An aspartate on a helix sits amid the binding site, offering a negative charge beside a patch of hydrophobic side chains. It belongs to the target, an adhesin biosynthesis transcription regulatory family protein from Enterobacteriaceae, and the binder is a nanobody. All structures and binding effects described here come from computation, and none is measured.

Target sequence: MINEETECGEFIYHHLISEKKLRPGDVPSDVFSLLMEISGIRSKKMINALYANLVKGESRRIVCEKYDVNNGYLSTCLAKLEHINHIVCLLIKIQSKKKSLYLCETTEGNSNICD

Starting nanobody: QVQLVESGGGLVQAGGSLRLSCTASGYPISLFEVAWYRQAPGKERELVAAIELFGDTDYADSVKGRFTISRDNTKNTVSLQMDSLKPEDTAVYYCNARKYEGRGGGTEDFWGQGTQVTVSS

In silico complex, binder last:
């Protein structure tokens, strides 16, 4: 998935790819659940605030007040989730190029993963 | 394709117990909010118990203390333990699995076919 570019150098592509924001309400709940599992975030108040923001679409100001979480800590957790999401996207791209997914089951609907 | 199969229903004497199971195929059940609903003849379908993505549970007042919802991710199953059953618990019980689509896409819901629970006096 590396874009071929008629412009100068890969540095422009790395710069353009370096920022991936998770916007309020844009994250499906199953994706959110997996990102949270990877993140290791355990605070129930923070989990609820992040869910309300990323899945339900409530603003950062509202979720901080509603769930009594610090805005600075919310920003740190969002950045962590954004980084995790970026790495996951890279893994998907790399594994797709290798004709088979590492450690992944087939897409044929069989339940024979890891055999 | 996600499919939910309920099992464990049947006929039981009042005061008895049953354990309902909802097994998902085609998708990890841990990635849904899962709930049990029930519908008695002539009545609206009502929420009985729910388990949220991160484990919090909720119960209808009429079943609190008698019913317990739990999730077993290794079996891809959500269960409803029903103790101290009453004739008023007689209904078809349905498993619902729900996830949110994001970007204002609402919810995606999957329903089982239902399992009959009948509690005799």
């Amino acid at each position: 998935m590396i874009n071929e570019e008629t412009e100068c150098g890969e540095f422009i592509y790395h710069h353009l790819i370096s920022e991936k924001k998770l916007r309020p309400g844009d994250v499906p709940s199953d994706v959110f659940s997996l990102l949270m599992e990877i993140s290791g975030i355990r605070s129930k108040k923070m989990i609820n605030a992040l869910y309300a923001n990323l899945v339900k679409g409530e603003s950062r100001r509202i979720v901080c007040e509603k769930y009594d979480v610090n805005n600075g800590y919310l920003s740190t957790c969002l950045a962590k989730l954004e980084h995790i999401n970026h790495i996951v996207c890279l893994l998907i791209k790399i594994q797709s190029k290798k004709k088979s997914l590492y450690l992944c089951e087939t897409t044929e609907g069989n339940s024979n993963i890891c055999d | 394709q996600v499919q939910l199969v309920e099992s464990g229903g049947g006929l039981v004497q009042a005061g008895g117990s049953l354990r309902l199971s909802c097994t998902a195929s085609g998708y990890p059940i841990s990635l849904f909010e899962v709930a049990w609903y029930r519908q008695a003849p002539g009545k609206e379908r009502e929420l009985v118990a729910a388990i949220e993505l991160f484990g919090d549970t909720d119960y209808a007042d009429s079943v609190k203390g008698r019913f317990t919802i739990s999730r077993d991710n290794t079996k891809n199953t959500v269960s409803l333990q029903m103790d101290s059953l009453k004739p008023e618990d007689t209904a078809v019980y349905y498993c619902n699995a729900r996830k949110y689509e994001g970007r204002g896409g609402g919810t995606e819901d999957f329903w089982g076919q239902g399992t009959q629970v009948t509690v005799s006096s």

Numbering runs sequentially along each chain, without an antibody scheme. At the start, binder Y27, L31 and K99 surround that aspartate, target D30. Binder F54 lies against target F32, S33, M36 and I47, while the CDR3 loop hydrogen-bonds to the backbone of target G25 and S29. Each variant changes the incumbent, the best nanobody so far, and is carried forward only if it improves on it.

## Variant 1

What follows from changing L to H at position 31 in CDR1 and Y to Q at position 100 in CDR3?

Result: The variant is a far poorer predicted binder. In the incumbent, L31 rests on target D30 and L34, and Y100 on target S29, V55 and K56. Polar replacements may suit these surfaces badly, but the variant cannot be placed reliably on the target, so its contacts are unknown.

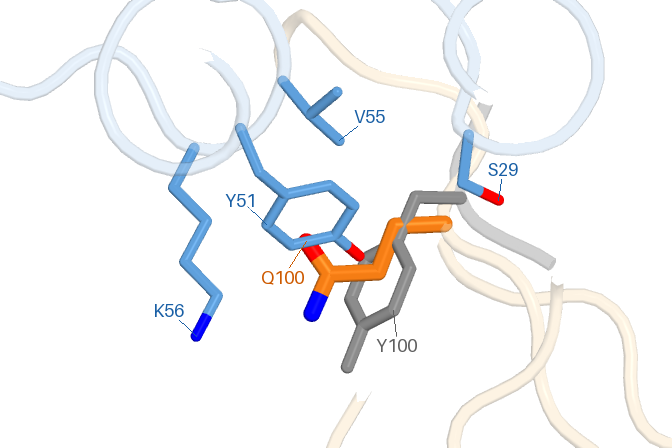
Y to Q at position 100, with the old side chain gray, the new one orange, and target S29, Y51, V55 and K56 blue. Here and below, any dashes link polar atoms that lie close in one sampled model; only those that persist from model to model count as bonds in the text.

## Variant 2

How does CDR3 respond to K to M at position 99 and R to S at position 103?

Result: These changes give a poorer predicted binder. M99 still lies against target D30 but cannot form lysine's salt bridge. S103 gives up arginine's salt bridge to target D26 and backbone bond to G25. Removing positive charge near acidic residues is a plausible cause, though neither change is isolated.

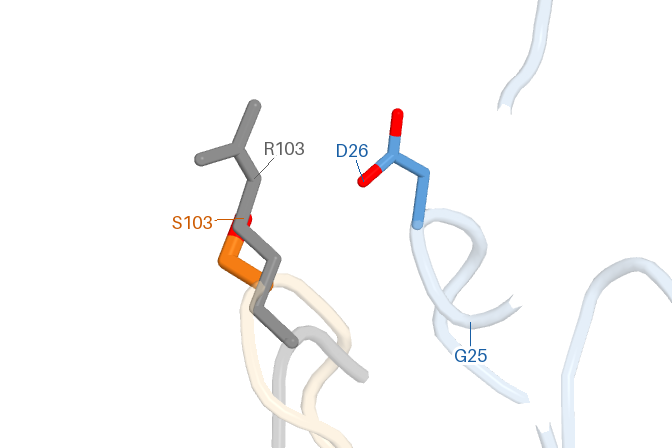
R to S at position 103, beside target G25 and D26.

## Variant 3

What comes of F to L at position 32 in CDR1 with D to T at position 56 in CDR2?

Result: A poorer predicted binder emerges. T56 loses the aspartate's salt bridge to target K44. Binder position 32 has no lasting target contact with either side chain, so any effect there is probably indirect, perhaps through loop shape.

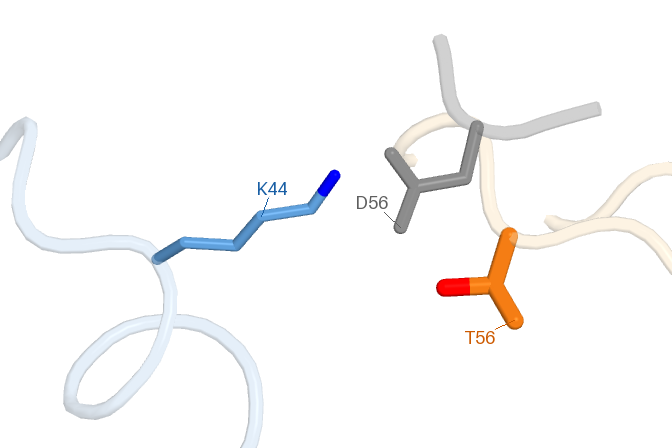
D to T at position 56, with target K44.

## Variant 4

Do E to Y at position 101 and G to E at position 104, both in CDR3, make a difference?

Result: Predicted binding is about the same, and the incumbent stays. Y101 settles against target P28, which glutamate only grazes, while position 104 remains marginal. Binder R103 gains hydrogen bonds to target V55 and G57, but binder Y100 loses its packing on V55 and its bond to K56. Gains and losses may cancel.

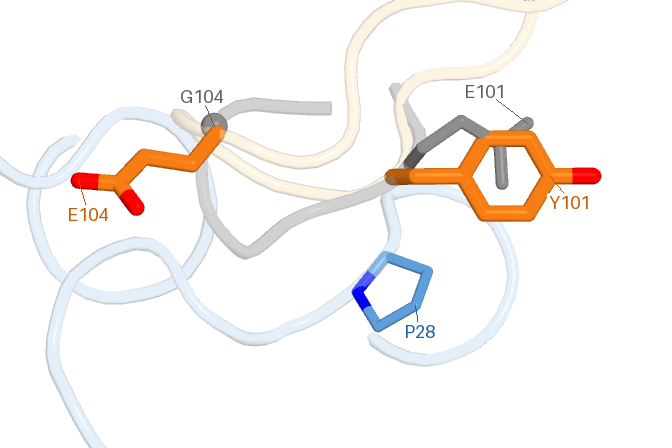
E to Y at position 101 and G to E at position 104, with target P28.

## Variant 5

What happens with Y to L at position 27 in CDR1 and E to D at position 101?

Result: This is a poorer predicted binder. Y27 packs against target D30 and hydrogen-bonds to it, whereas leucine, shorter and without a hydroxyl, does neither. Position 101 only brushes target P28 either way, making the lost tyrosine the likelier cause.

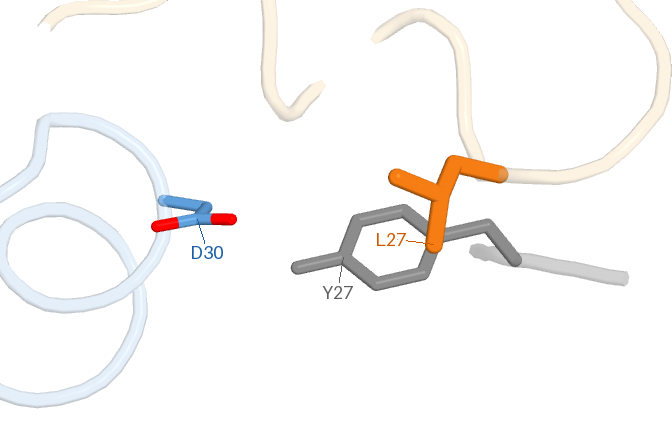
Y to L at position 27, next to target D30.

## Variant 6

How does L to F at position 31 fare alone?

Result: It makes neither a better nor a poorer predicted binder and is not kept. The ring retains target D30 and L34 and adds S33, while binder E33 and E52 gain salt bridges to target K56. However, binder L53 and F54 come off target S33, which may offset those gains.

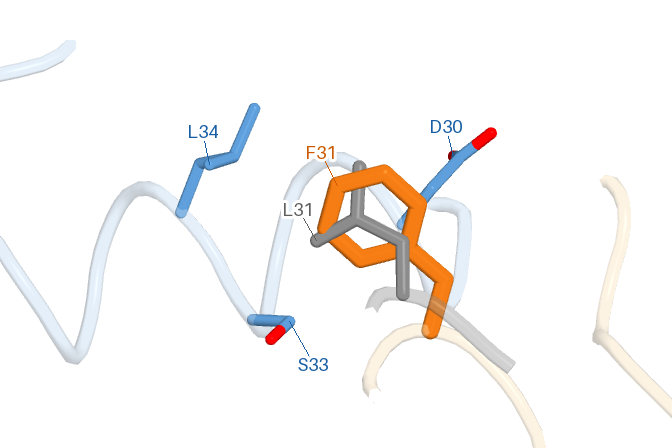
L to F at position 31, with target D30, S33 and L34.

## Variant 7

What is the effect of S to R at position 30 in CDR1 and E to I at position 101?

Result: The variant is a better predicted binder and becomes the incumbent. Where serine hardly reaches target S33, the long, positive R30 forms a salt bridge with target E37. I101 stays at the fringe of target P28, and binder R103 loses its salt bridge to target D26. The new charge pair is the visible gain, although removing a glutamate near an acidic surface may also help.

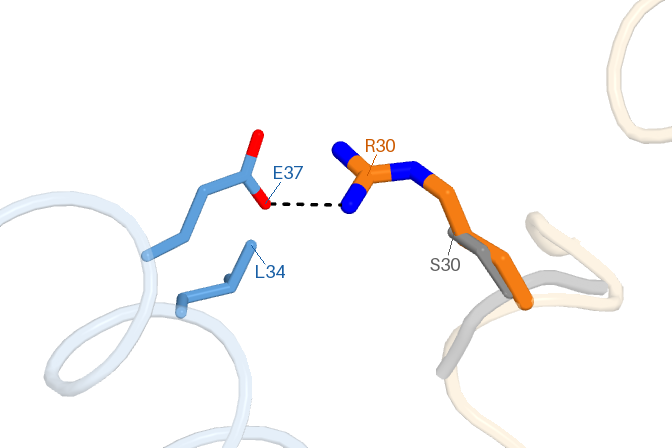
S to R at position 30, with target L34 and E37.

## Variant 8

Does E to D at position 33 in CDR1 matter?

Result: Predicted binding hardly moves, so the incumbent keeps E33. The shorter aspartate loses the hydrogen bond to target Y51, suggesting that this bond contributes little in this setting.

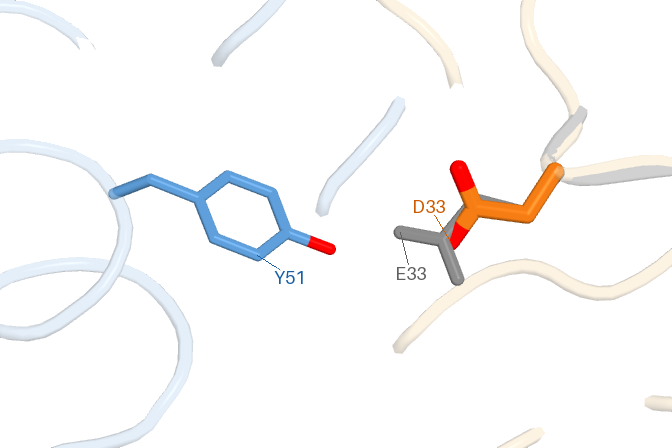
E to D at position 33, near target Y51.

## Variant 9

Where do F to L at position 54 in CDR2 and G to S at position 102 in CDR3 lead?

Result: They lead to a poorer predicted binder. F54 spans target F32, S33, M36 and I47, while leucine keeps only I47 of these and picks up Y51. The smaller side chain probably covers this largely hydrophobic patch less well. S102 may share the blame, since it skims less of the target loop than glycine does.

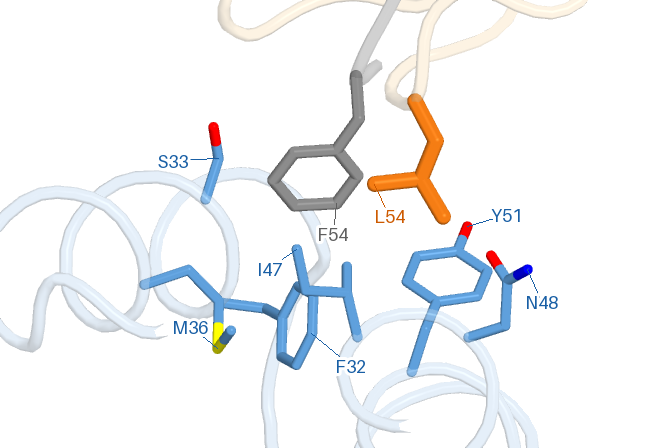
F to L at position 54, among target F32, S33, M36, I47, N48 and Y51.

## Variant 10

What about R to F at position 30 together with Y to T at position 100?

Result: The pair makes a poorer predicted binder. F30 trades the salt bridge with target E37 for packing against L34. T100 keeps the backbone's hydrogen bonds to target S29 and the contact with V55, but no longer lies against S29 or K56. Either loss could matter.

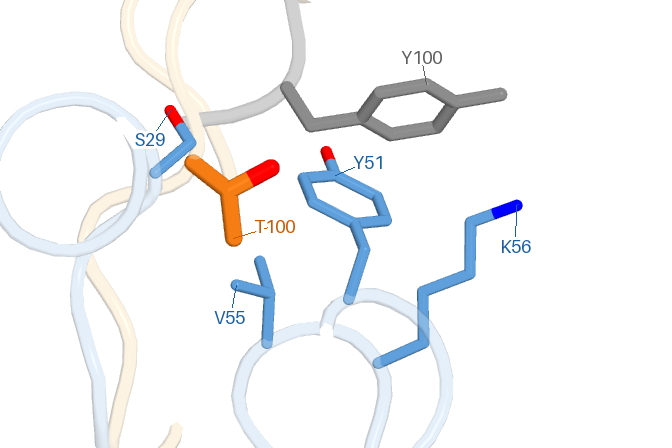
Y to T at position 100, with target S29, Y51, V55 and K56.

## Variant 11

What does G to Q at position 102 do by itself?

Result: It yields a poorer predicted binder. Glutamine presses against target D26 and P28, which glycine only skims, but binder R103 loses its packing on D26. A side chain here may crowd its neighbour or restrict a backbone shape that glycine allows.

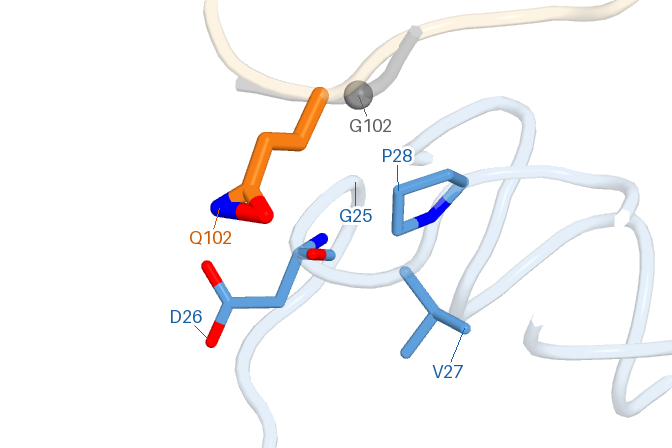
G to Q at position 102, along target G25, D26, V27 and P28.

## Variant 12

How do L to A at position 31 and I to V at position 101 compare with the incumbent?

Result: The variant is a much poorer predicted binder. Alanine reaches target D30 but not L34, and binder F54 slips off target S33. Valine, like isoleucine, scarcely meets target P28, so lost hydrophobic bulk at position 31 is the likelier explanation.

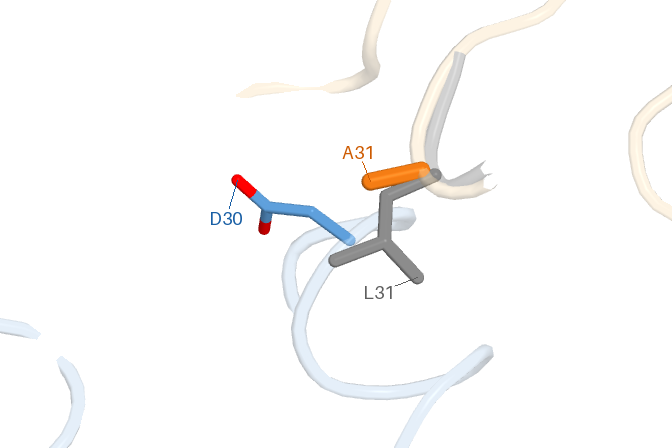
L to A at position 31 near target D30, with the old binder overlaid on the new pose.

## Variant 13

And if the only change is L to V at position 31?

Result: Valine gives a poorer predicted binder. It keeps target D30 and L34 and even adds S33, so the contacts do not explain the decline. Its shorter, beta-branched shape may fit less snugly.

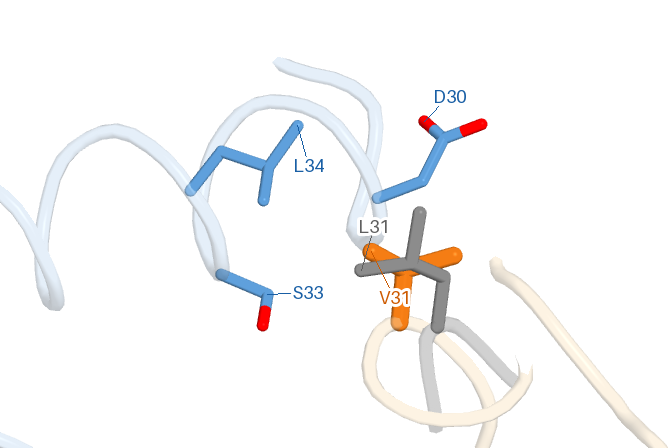
L to V at position 31, with target D30, S33 and L34.

## Variant 14

What follows from R to Y at position 30 and I to W at position 101?

Result: The outcome is a poorer predicted binder. Y30 hydrogen-bonds to target E37 but lacks arginine's complementary charge. W101 leans on target P28, while binder Y100 loses its bond to target K56 and binder R103 comes off target D26. Both the missing charge and the added bulk could contribute.

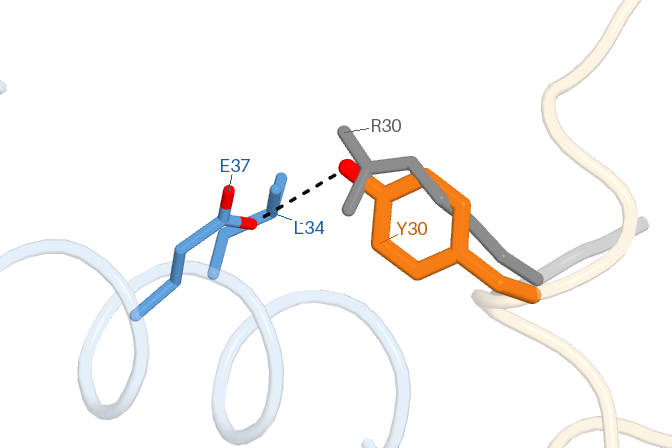
R to Y at position 30, beside target L34 and E37.

## Variant 15

How do Y to F at position 100 and G to Y at position 102 fare?

Result: Together they make a far poorer predicted binder. F100 preserves tyrosine's packing and backbone bonds, losing the hydrogen bond to target K56. Y102 merely grazes target G25. Given variant 11, replacing the glycine is a likely cause, though the missing hydroxyl may add to it.

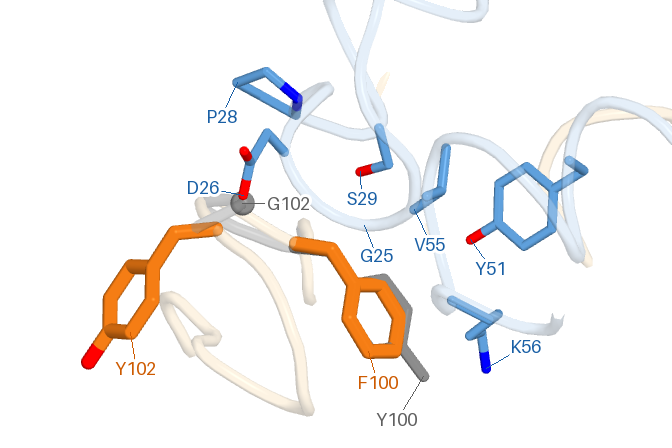
Y to F at position 100 and G to Y at position 102, with target residues including G25, S29 and K56.

## Variant 16

What happens when L to F at position 31 accompanies E to D at position 33?

Result: This is a better predicted binder, and both changes are carried forward. F31 covers target S33 as well as D30 and L34, and D33 packs against target Y51 while keeping the hydrogen bond. Binder E52 gains a salt bridge to target K56, as binder Y100 loses its bond there and binder D56 its bridge to target K44. Neither change helps alone, so they may cooperate, although the lone phenylalanine variant also lacks R30 and I101.

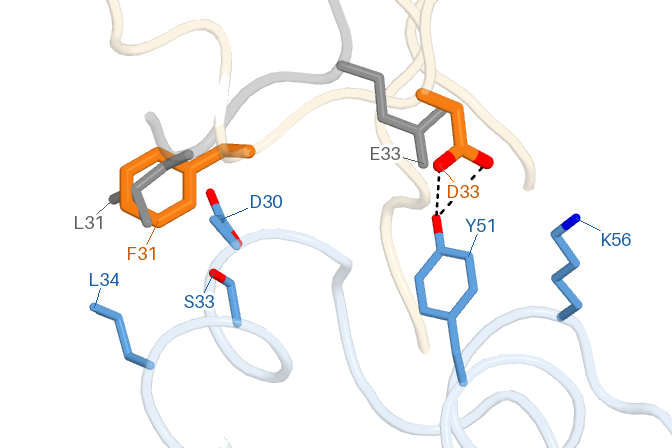
L to F at position 31 and E to D at position 33, with target D30, S33, L34, Y51 and K56.

## Variant 17

What is the effect of G to E at position 106 in CDR3?

Result: A better predicted binder takes over as incumbent. Neither residue makes sustained contact with the target, so direct contacts do not explain the gain. Binder G104 acquires a backbone hydrogen bond with target G25, hinting that the loop settles differently.

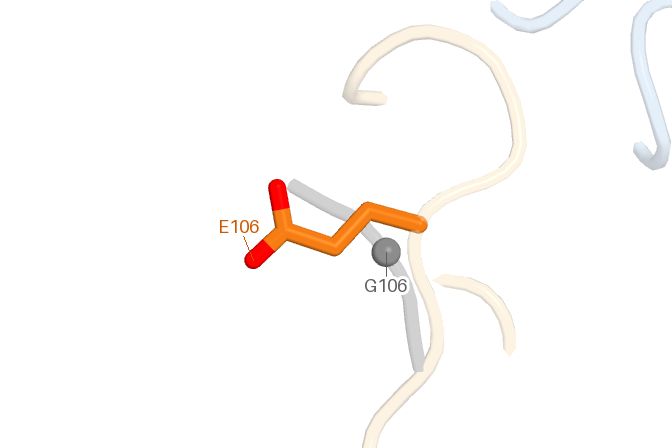
G to E at position 106, with no target residue close enough to draw.

## Variant 18

What comes of L to F at position 53 in CDR2 and G to K at position 105 in CDR3?

Result: They produce a poorer predicted binder. F53 adds target F32 to leucine's contacts with S29, S33 and Y51, but binder F54 comes off target M36 and binder D33 stops packing against target Y51. The ring may displace its neighbours. K105 only brushes target K56 and E58, and its share is unclear.

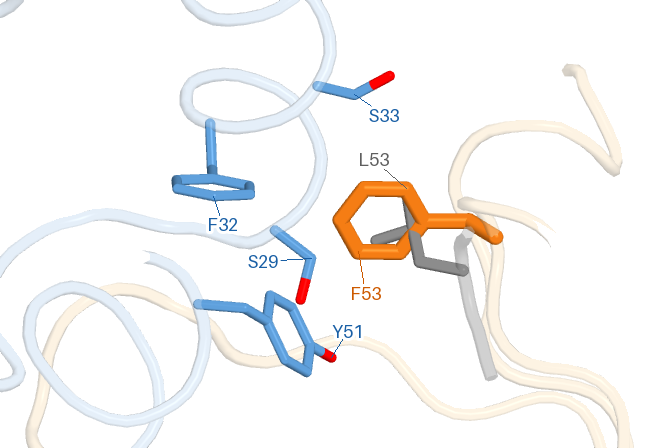
L to F at position 53, among target S29, F32, S33 and Y51.

## Variant 19

Where do R to S at position 30 and F to L at position 31 leave the design?

Result: It is a far poorer predicted binder. Serine loses arginine's salt bridge to target E37 and hydrogen bond to S33, while leucine retains only target D30. These neighbouring positions appear to anchor CDR1 on the helix, though their contributions are not separated here.

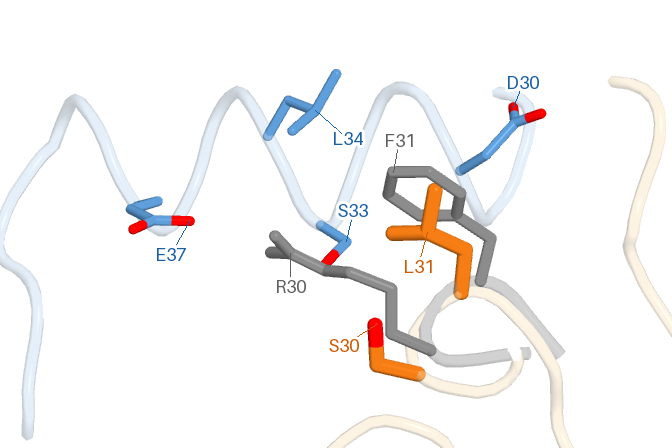
R to S at position 30 and F to L at position 31, with target D30, S33, L34 and E37.

## The final design

Variant 17 is the best overall and a far better predicted binder than the start. It carries S to R at position 30, L to F at position 31, E to D at position 33, E to I at position 101 and G to E at position 106.

Final sequence: QVQLVESGGGLVQAGGSLRLSCTASGYPIRFFDVAWYRQAPGKERELVAAIELFGDTDYADSVKGRFTISRDNTKNTVSLQMDSLKPEDTAVYYCNARKYIGRGGETEDFWGQGTQVTVSS

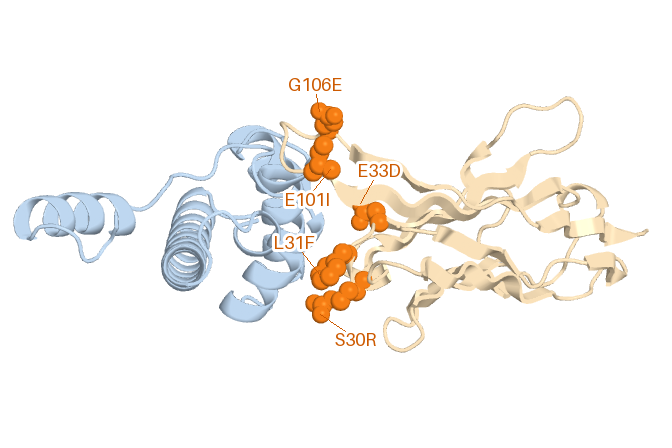
The final complex, with the target pale blue, the binder pale orange and the changed side chains as orange spheres.

## What this target wants

The predictions favor positive or hydrogen-bonding partners for the target's acidic helix residues: binder R30 for target E37, and binder K99 and Y27 for target D30. They also favor hydrophobic cover, with binder F54 over target F32, M36 and I47, leucine at binder position 53, and a sizeable side chain at position 31. Phenylalanine does best there when paired with binder D33, which meets target Y51 while binder E52 pairs with target K56.

In CDR3, the predictions favor Y100 against target V55 and K56, backbone hydrogen bonds to target S29 and G25, glycine at position 102 and, probably indirectly, glutamate at position 106. They disfavor shrinking position 31 and adding a side chain at position 102. Paired changes also argue, less directly, against removing the charge at positions 30 and 99 or the rings at positions 27, 54 and 100. Extra contact alone does not ensure a better predicted binder, especially when neighbouring residues lose theirs.